Fitting a nanobody to glutathione peroxidase

How does a binder grip a surface made largely of loops, where oily side chains lie among polar groups and charges of both signs? This site on glutathione peroxidase poses that problem for a nanobody. Burying hydrocarbon generally pays, while taking water from a polar group has a price.

The target sequence: MSSDVPESFYDLKPLDKKSQQFDFHQLEGKVVLVVNVASKCGFTPQYKGLEELYKTYHDQGLEILGFPCNQFGRQEPGTDEEIASFCTLNYGVTFPVLKKIDVNGDHADPVYKFLKSKKAGILGFRGIKWNFEKFIIDKQGNVFQRYSSMSTPETLDADIAKLLA

The starting nanobody: QVQLVESGGGLVQAGGSLRLSCAASGFTSHIVAMAWFRRAPGKEREFVAAIIMMGDRTPYTDSVKGRFTISRDHAKNTVSLQMNSLRPEDTAVYYCAAEALVKTTGVIKRYWGQGTRVTVSA

The two are predicted to dock like this:
Amino acid sequence: MSSDVPESFYDLKPLDKKSQQFDFHQLEGKVVLVVNVASKCGFTPQYKGLEELYKTYHDQGLEILGFPCNQFGRQEPGTDEEIASFCTLNYGVTFPVLKKIDVNGDHADPVYKFLKSKKAGILGFRGIKWNFEKFIIDKQGNVFQRYSSMSTPETLDADIAKLLA
Amino acid sequence: QVQLVESGGGLVQAGGSLRLSCAASGFTSHIVAMAWFRRAPGKEREFVAAIIMMGDRTPYTDSVKGRFTISRDHAKNTVSLQMNSLRPEDTAVYYCAAEALVKTTGVIKRYWGQGTRVTVSA
Repeated sequence: MSSDVPESFYDLKPLDKKSQQFDFHQLEGKVVLVVNVASKCGFTPQYKGLEELYKTYHDQGLEILGFPCNQFGRQEPGTDEEIASFCTLNYGVTFPVLKKIDVNGDHADPVYKFLKSKKAGILGFRGIKWNFEKFIIDKQGNVFQRYSSMSTPETLDADIAKLLA
Repeated sequence: QVQLVESGGGLVQAGGSLRLSCAASGFTSHIVAMAWFRRAPGKEREFVAAIIMMGDRTPYTDSVKGRFTISRDHAKNTVSLQMNSLRPEDTAVYYCAAEALVKTTGVIKRYWGQGTRVTVSA
């Protein structure tokens, strides 16, 4: 029985960097941006744009969750503590960066099984294709939109503002 | 204006081969994928094969794996589909598709060609 992927976004409970549950019920009523990240990727400068979105909109109800993932070119090999230190020291990241996970395959985290089931990506494929894919979830827990790795954080601004209004 | 132009369709006997080509022009933003879809008579359009630029991935639908090969010419924004060991079930209108990043919105938009007819006789 496949009961590890709940029907509601808010029933998801991934682990934080200290292996404690991050209960998504605390996200109810917020716009949420979920991104799979890596510290050794050519798209790593996108952390700056994500932090700018966070600073602009967090007090208005935006939450950003970064999930480190080592499945794309082995570009996130470090421990959870090393990854968190990298994000803070190099990019001034203040949004939550959670425990490193798989996003594809049989062992994919339930968060990504859920997200992929709700929004297809390039050409209608559901699998995550590279680092820094983005999902926006509206205030009701519905997956609003999926953005490819090539979509910079700045281009998400209009959709975030609309959903927060 | 954005255009996708297919060529190479036609009539072929079962077991034969055809090579389809699709040329993309007029794109001002980054093409992130190019693909082939097909629509058999009375059926919905279905995915056949693609090139996804990020990660150099070339997915195929199960029924064509080992028989069809997708490739592209980066210099000409052209994608080709080599179709070998053709079966009557491959009879369809084949459509080229391209997806490109819309720079102002950050979302991907899909563009379609007009299609090229492939008929595989028994």

Numbering runs sequentially along each chain, without an antibody scheme. All structures and outcomes here are computed predictions, plausible but never measured. Each step alters the current lead, the best design so far.

Q: Is there any binding benefit from Val107Asn, in the binder's CDR3 loop?

A: No predicted benefit, and no harm. Valine and asparagine both only graze target Gln145 and Tyr147, so the added polarity seems to find no use. The starting design remains the current lead.

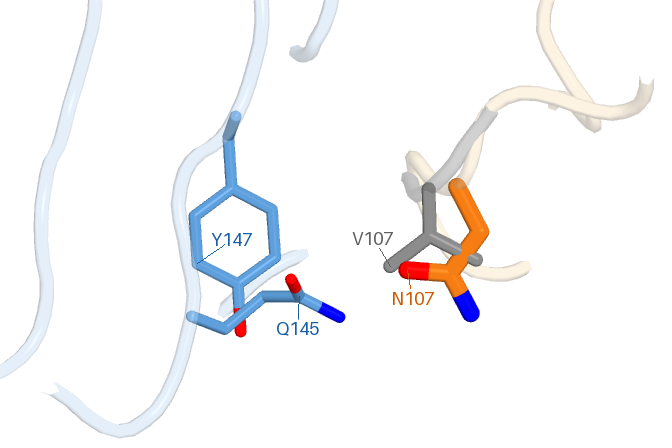
Val107Asn, with the old side chain in gray, the new one in orange, and target Gln145 and Tyr147 in blue. Here and below, any dashes link polar atoms that lie close in one sampled model; the text goes by what most predictions agree on, which may be fewer bonds.

Q: True or false: Leu101Trp with Lys103Asn, both in CDR3, would cost some binding.

A: True, and the predicted loss is large. Leu101 rests against target Met150 and Ser151, while Lys103 brushes target Thr155. The variant cannot be placed reliably on the target. Tryptophan may be too bulky, but either change could be responsible.

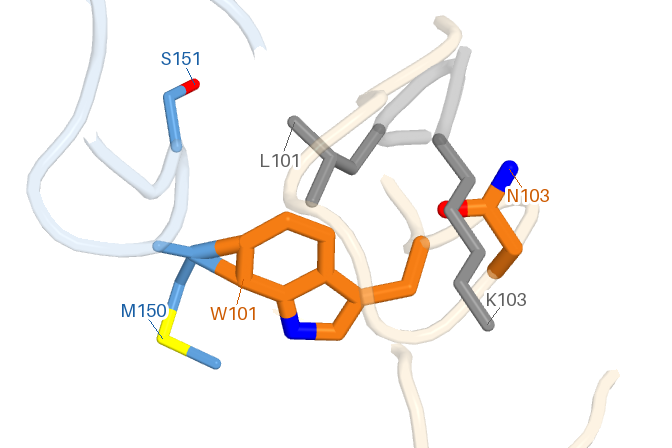
Leu101Trp and Lys103Asn, shown with target Met150 and Ser151.

Q: Would Gly106His, also in CDR3, be a step backward?

A: Yes, modelled binding worsens. The glycine backbone forms a hydrogen bond with target Ser151; with histidine, no dependable complex emerges. Such a close approach may leave little room for a side chain.

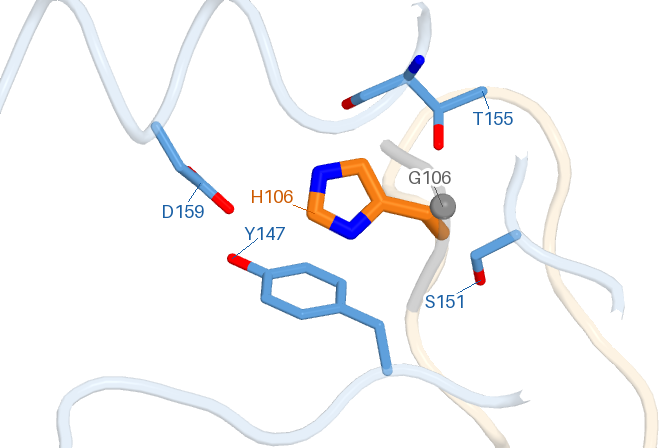
Gly106His, shown with target Tyr147, Ser151, Thr155 and Asp159.

Q: Does Val107Arg make this binder stickier?

A: Yes, it is predicted to be stickier. Where valine hardly reaches the surface, arginine lies against target Gln145 and forms a salt bridge with target Asp159. Since asparagine gains nothing here, length and positive charge probably matter more than polarity alone. Arg107 joins the current lead.

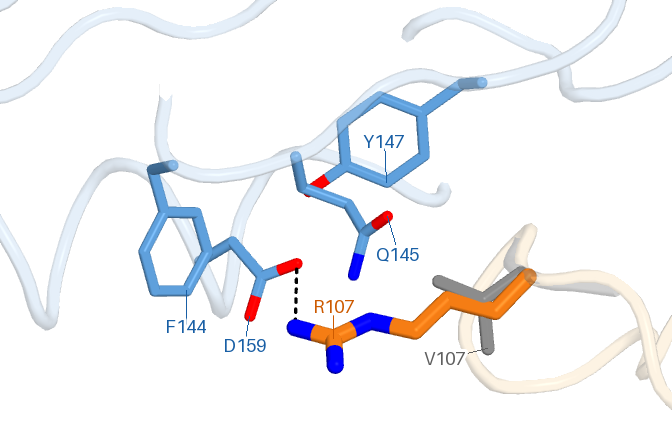
Val107Arg, shown with target Phe144, Gln145, Tyr147 and Asp159.

Q: Would Arg57Asn in CDR2, with Ile108Thr in CDR3, make a stronger or a weaker candidate?

A: Stronger, by prediction. Arg57 holds a positive charge near the target's positive Lys129, whereas neutral asparagine touches it lightly. Binder position 108 trades a faint contact with target Ser148 for one with Ile122, and binder Ile52 also gains packing on that isoleucine. Relief of repulsion is a plausible cause, though neither change is tested alone. Both are carried forward.

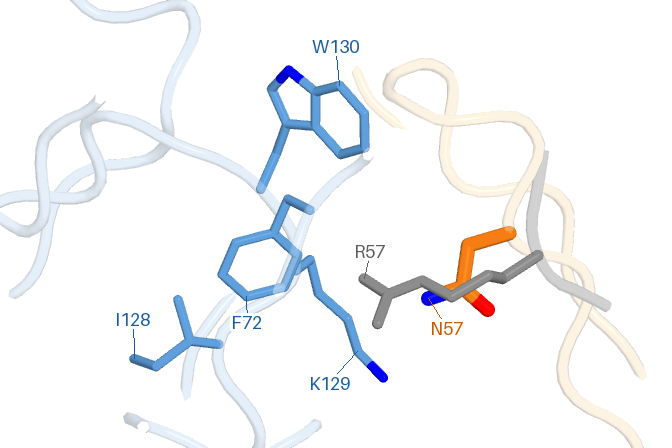
Arg57Asn, shown with target Phe72, Ile128, Lys129 and Trp130.

Q: Should we prioritize His30Phe in CDR1, paired with Arg107Gln?

A: No, expected binding falls. Either ring at binder position 30 sits against target Met150. Glutamine keeps arginine's packing on target Gln145 and Tyr147 and adds a hydrogen bond to Gln145, but gives up the salt bridge to Asp159. That loss is the likelier cause, although His30Phe may contribute.

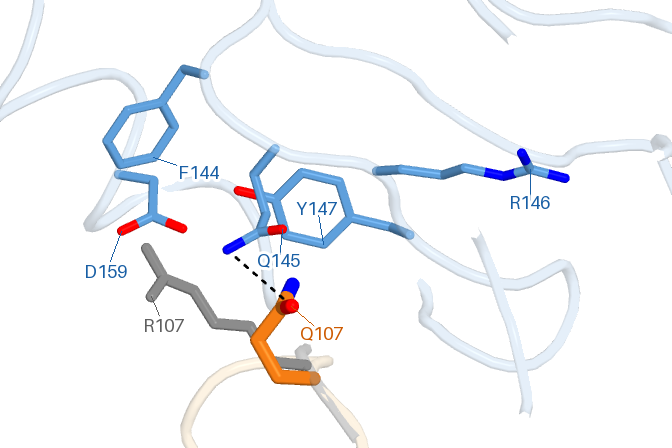
Arg107Gln, shown with target Gln145, Tyr147 and Asp159.

Q: Does binding gain anything from Ala50Met in CDR2?

A: Nothing; it is a serious predicted liability. Alanine skims target Leu123 and Phe125, and methionine presses against both. However, binder Ala33 and Ala35 lose their hold on target Leu123, and binder Ile52 loses target Ile122. The longer side chain appears to displace a loop that already fits.

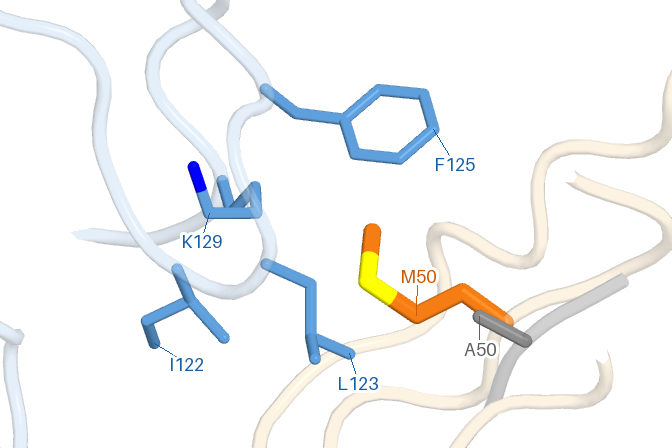
Ala50Met, shown with target Ile122, Leu123, Phe125 and Lys129.

Q: True or false: Met54Ala in CDR2 would cost some binding.

A: False; it gains computed binding. Methionine contacts target Phe43, Trp130 and Met150, while alanine keeps just the two aromatic rings. The contacts alone do not explain the gain, though a small side chain may settle there more easily. Ala54 enters the current lead.

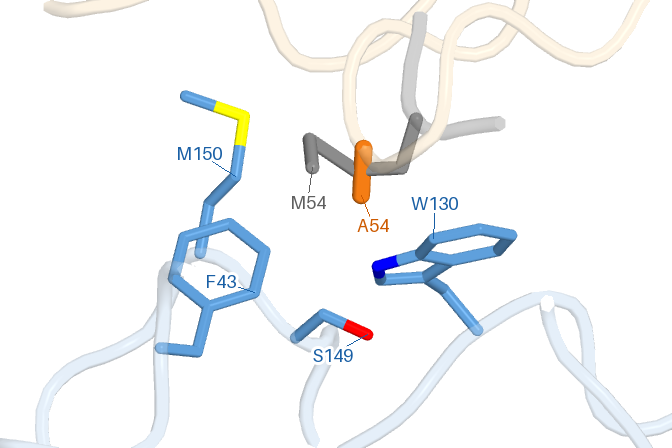
Met54Ala, shown with target Phe43, Trp130 and Met150.

Q: Would Ala54Glu, with Arg110Leu in CDR3, set this binder back?

A: Yes, predicted binding worsens sharply. In the current lead, Ala54 meets target Phe43 and Trp130, and Arg110 lies against target Leu123. The variant has no trustworthy bound arrangement. A carboxylate may suit those rings poorly, or losing arginine may do the damage.

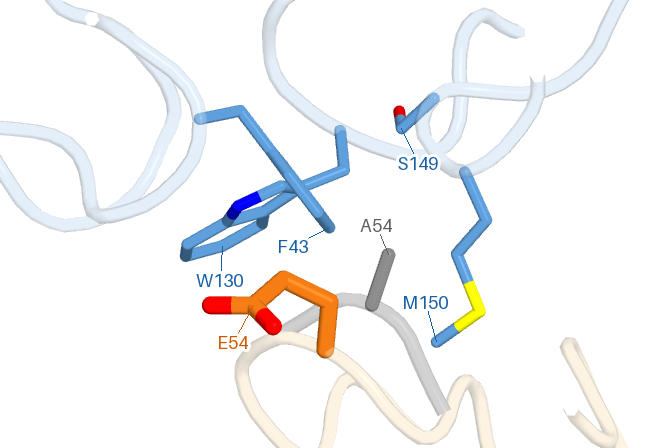
Ala54Glu, shown with target Phe43, Trp130, Ser149 and Met150.

Q: Does Gly55Phe in CDR2 make the nanobody stickier?

A: No, far less sticky in the model. Glycine just grazes target Trp130, whereas phenylalanine engages Phe43, Trp130 and Ser149. Meanwhile binder Ile52 loses target Phe125 and Lys129, and binder Ala54 loses target Phe43. The ring seems to win its place by dislodging its neighbors.

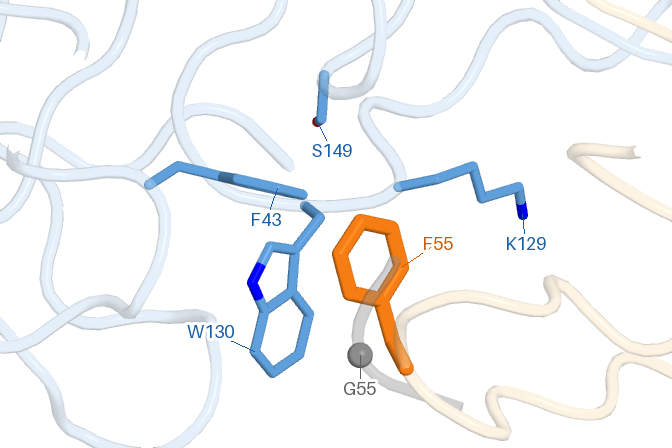
Gly55Phe, shown with target Phe43, Lys129, Trp130 and Ser149.

Q: Is the CDR3 variant with Leu101Tyr and Thr104Ser a stronger or a weaker candidate?

A: Much weaker, the prediction suggests. Tyrosine retains leucine's contacts with target Met150 and Ser151 and adds packing and a hydrogen bond to target Thr155. Serine loses threonine's light touch on that same residue. These contacts do not account for so large a fall, and neither change can be singled out.

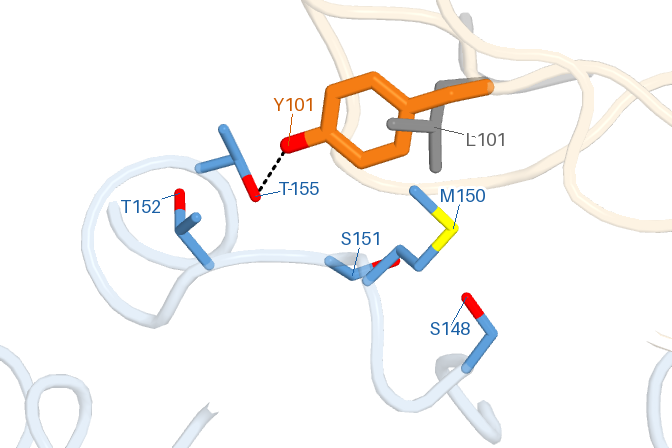
Leu101Tyr, shown with target Met150, Ser151 and Thr155.

Q: Does Arg107Pro deserve priority when we choose binders to make?

A: No, predicted binding drops. Arginine rests on target Phe144 and Gln145 and pairs with Asp159. Proline contacts target Gln145 and Tyr147 but offers no charge. This again points to the salt bridge, though proline also constrains the backbone.

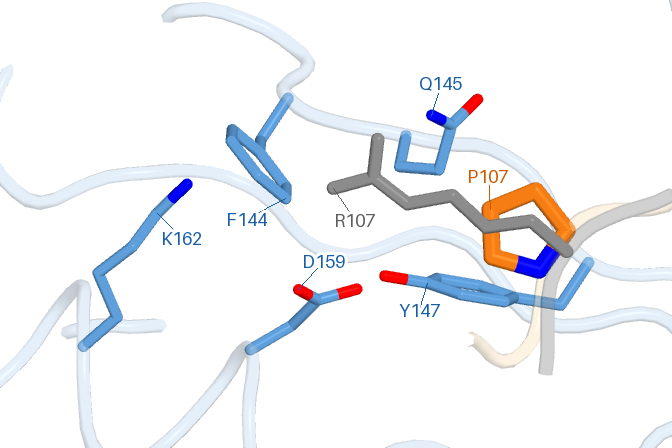
Arg107Pro, shown with target Phe144, Gln145, Tyr147 and Asp159.

Q: Any benefit from Ile52Pro in CDR2 together with Leu101Phe?

A: None; the computed penalty is heavy. Ile52 spans target Ile122, Phe125 and Lys129, and Leu101 covers target Met150 and Ser151. With both replaced, the binder's placement becomes uncertain. Disturbing either patch could be enough.

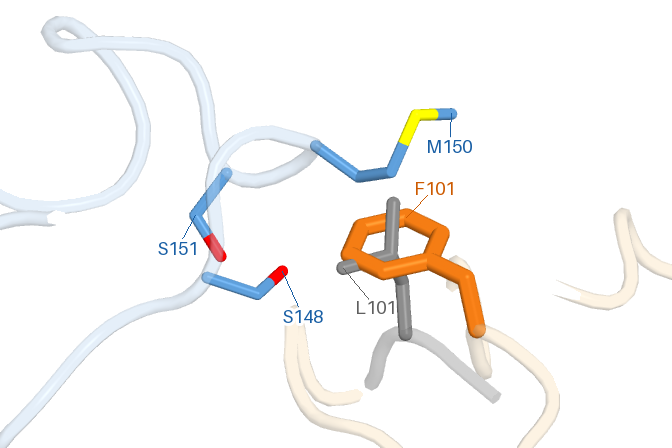
Leu101Phe, shown with target Ser148, Met150 and Ser151.

Q: True or false: Gly106Gln would loosen the binder's hold.

A: True, much of the predicted binding is lost. Glutamine reaches target Thr155, but the backbone hydrogen bond to target Ser151 disappears. Binder Leu101 also loses that serine, and binder Arg107 loses target Phe144. As with histidine, a side chain here seems to crowd the interface.

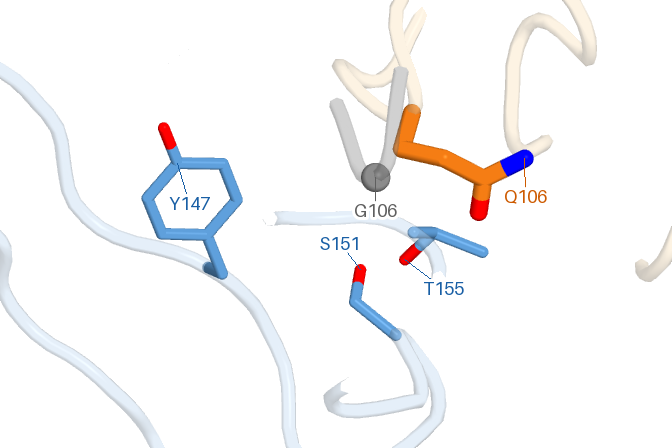
Gly106Gln, shown with target Tyr147, Ser151 and Thr155.

Q: Would Arg110Phe be a step backward?

A: Yes, a long one for modelled binding. Arginine lies against target Leu123, and the phenylalanine variant yields no reliable complex. This single change suggests that Arg110 matters, although its one packing contact does not tell us why.

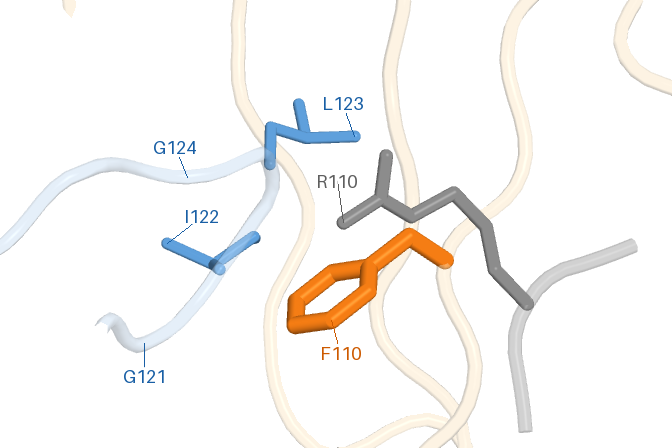
Arg110Phe, shown with target Gly121, Ile122, Leu123 and Gly124.

Q: Is the binder stickier with Asn57Ile?

A: No, about equally sticky by prediction. Asparagine, which in the current lead forms a hydrogen bond to the backbone of target Lys129, gives way to isoleucine resting on target Trp130. One contact apparently offsets the other, and neither residue repels the lysine. Asn57 stays.

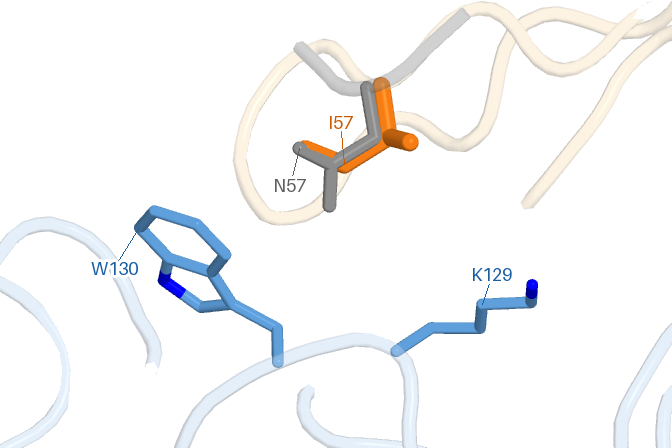
Asn57Ile, shown with target Lys129 and Trp130.

Q: Would Asn57Phe with Gly106Val be a stronger or a weaker candidate?

A: Far weaker, as computed. The current lead has hydrogen bonds from Asn57 to target Lys129 and from Gly106 to target Ser151; the variant cannot be positioned with confidence. Earlier replacements of the glycine make valine the main suspect, without clearing phenylalanine.

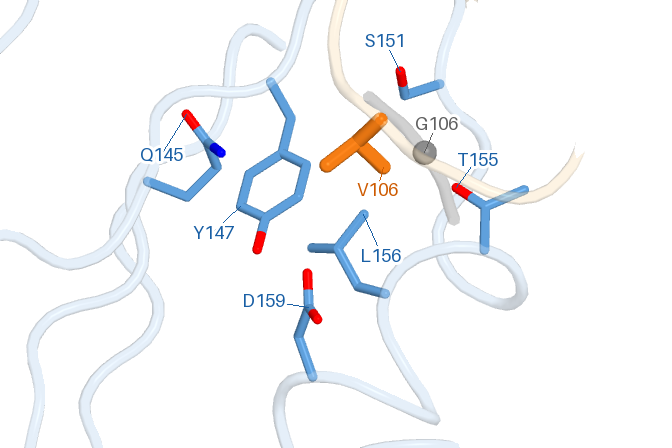
Gly106Val, shown with target Tyr147, Ser151, Thr155 and Asp159.

The best design of the series carries Met54Ala, Arg57Asn, Val107Arg and Ile108Thr, and is predicted to bind far better than the start.

Its sequence: QVQLVESGGGLVQAGGSLRLSCAASGFTSHIVAMAWFRRAPGKEREFVAAIIMAGDNTPYTDSVKGRFTISRDHAKNTVSLQMNSLRPEDTAVYYCAAEALVKTTGRTKRYWGQGTRVTVSA

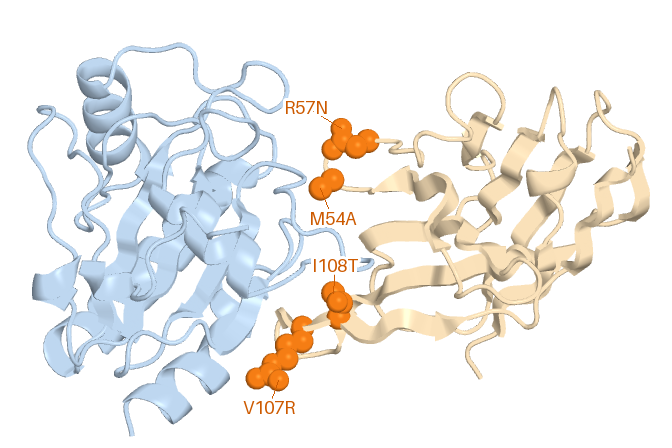
The whole final complex, with the target in pale blue, the binder in pale orange, and side chains that differ from the start as orange spheres.

So what does this target want? The predictions favor a snug, mostly nonpolar seat for its Ile122, Leu123 and Phe125, built from binder Val32, Ala33, Ala35, Phe47, Ile52 and Pro59. Binder Arg110 adds packing, and Glu99 forms a hydrogen bond to the backbone of target Leu123. Binder His30, Val32 and Leu101 cover target Met150.

They also favor small binder residues at Ala50, Ala54, Gly55 and Gly106, a long positive side chain at 107 to reach target Asp159, and probably a neutral asparagine or isoleucine at 57, beside target Lys129. They argue against enlarging the small residues or replacing Arg107 or Arg110. Aromatic rings at binder position 101 look unfavorable too, though each is tried only alongside another change. At this site, an added contact seems a poor bargain when it costs neighboring residues theirs.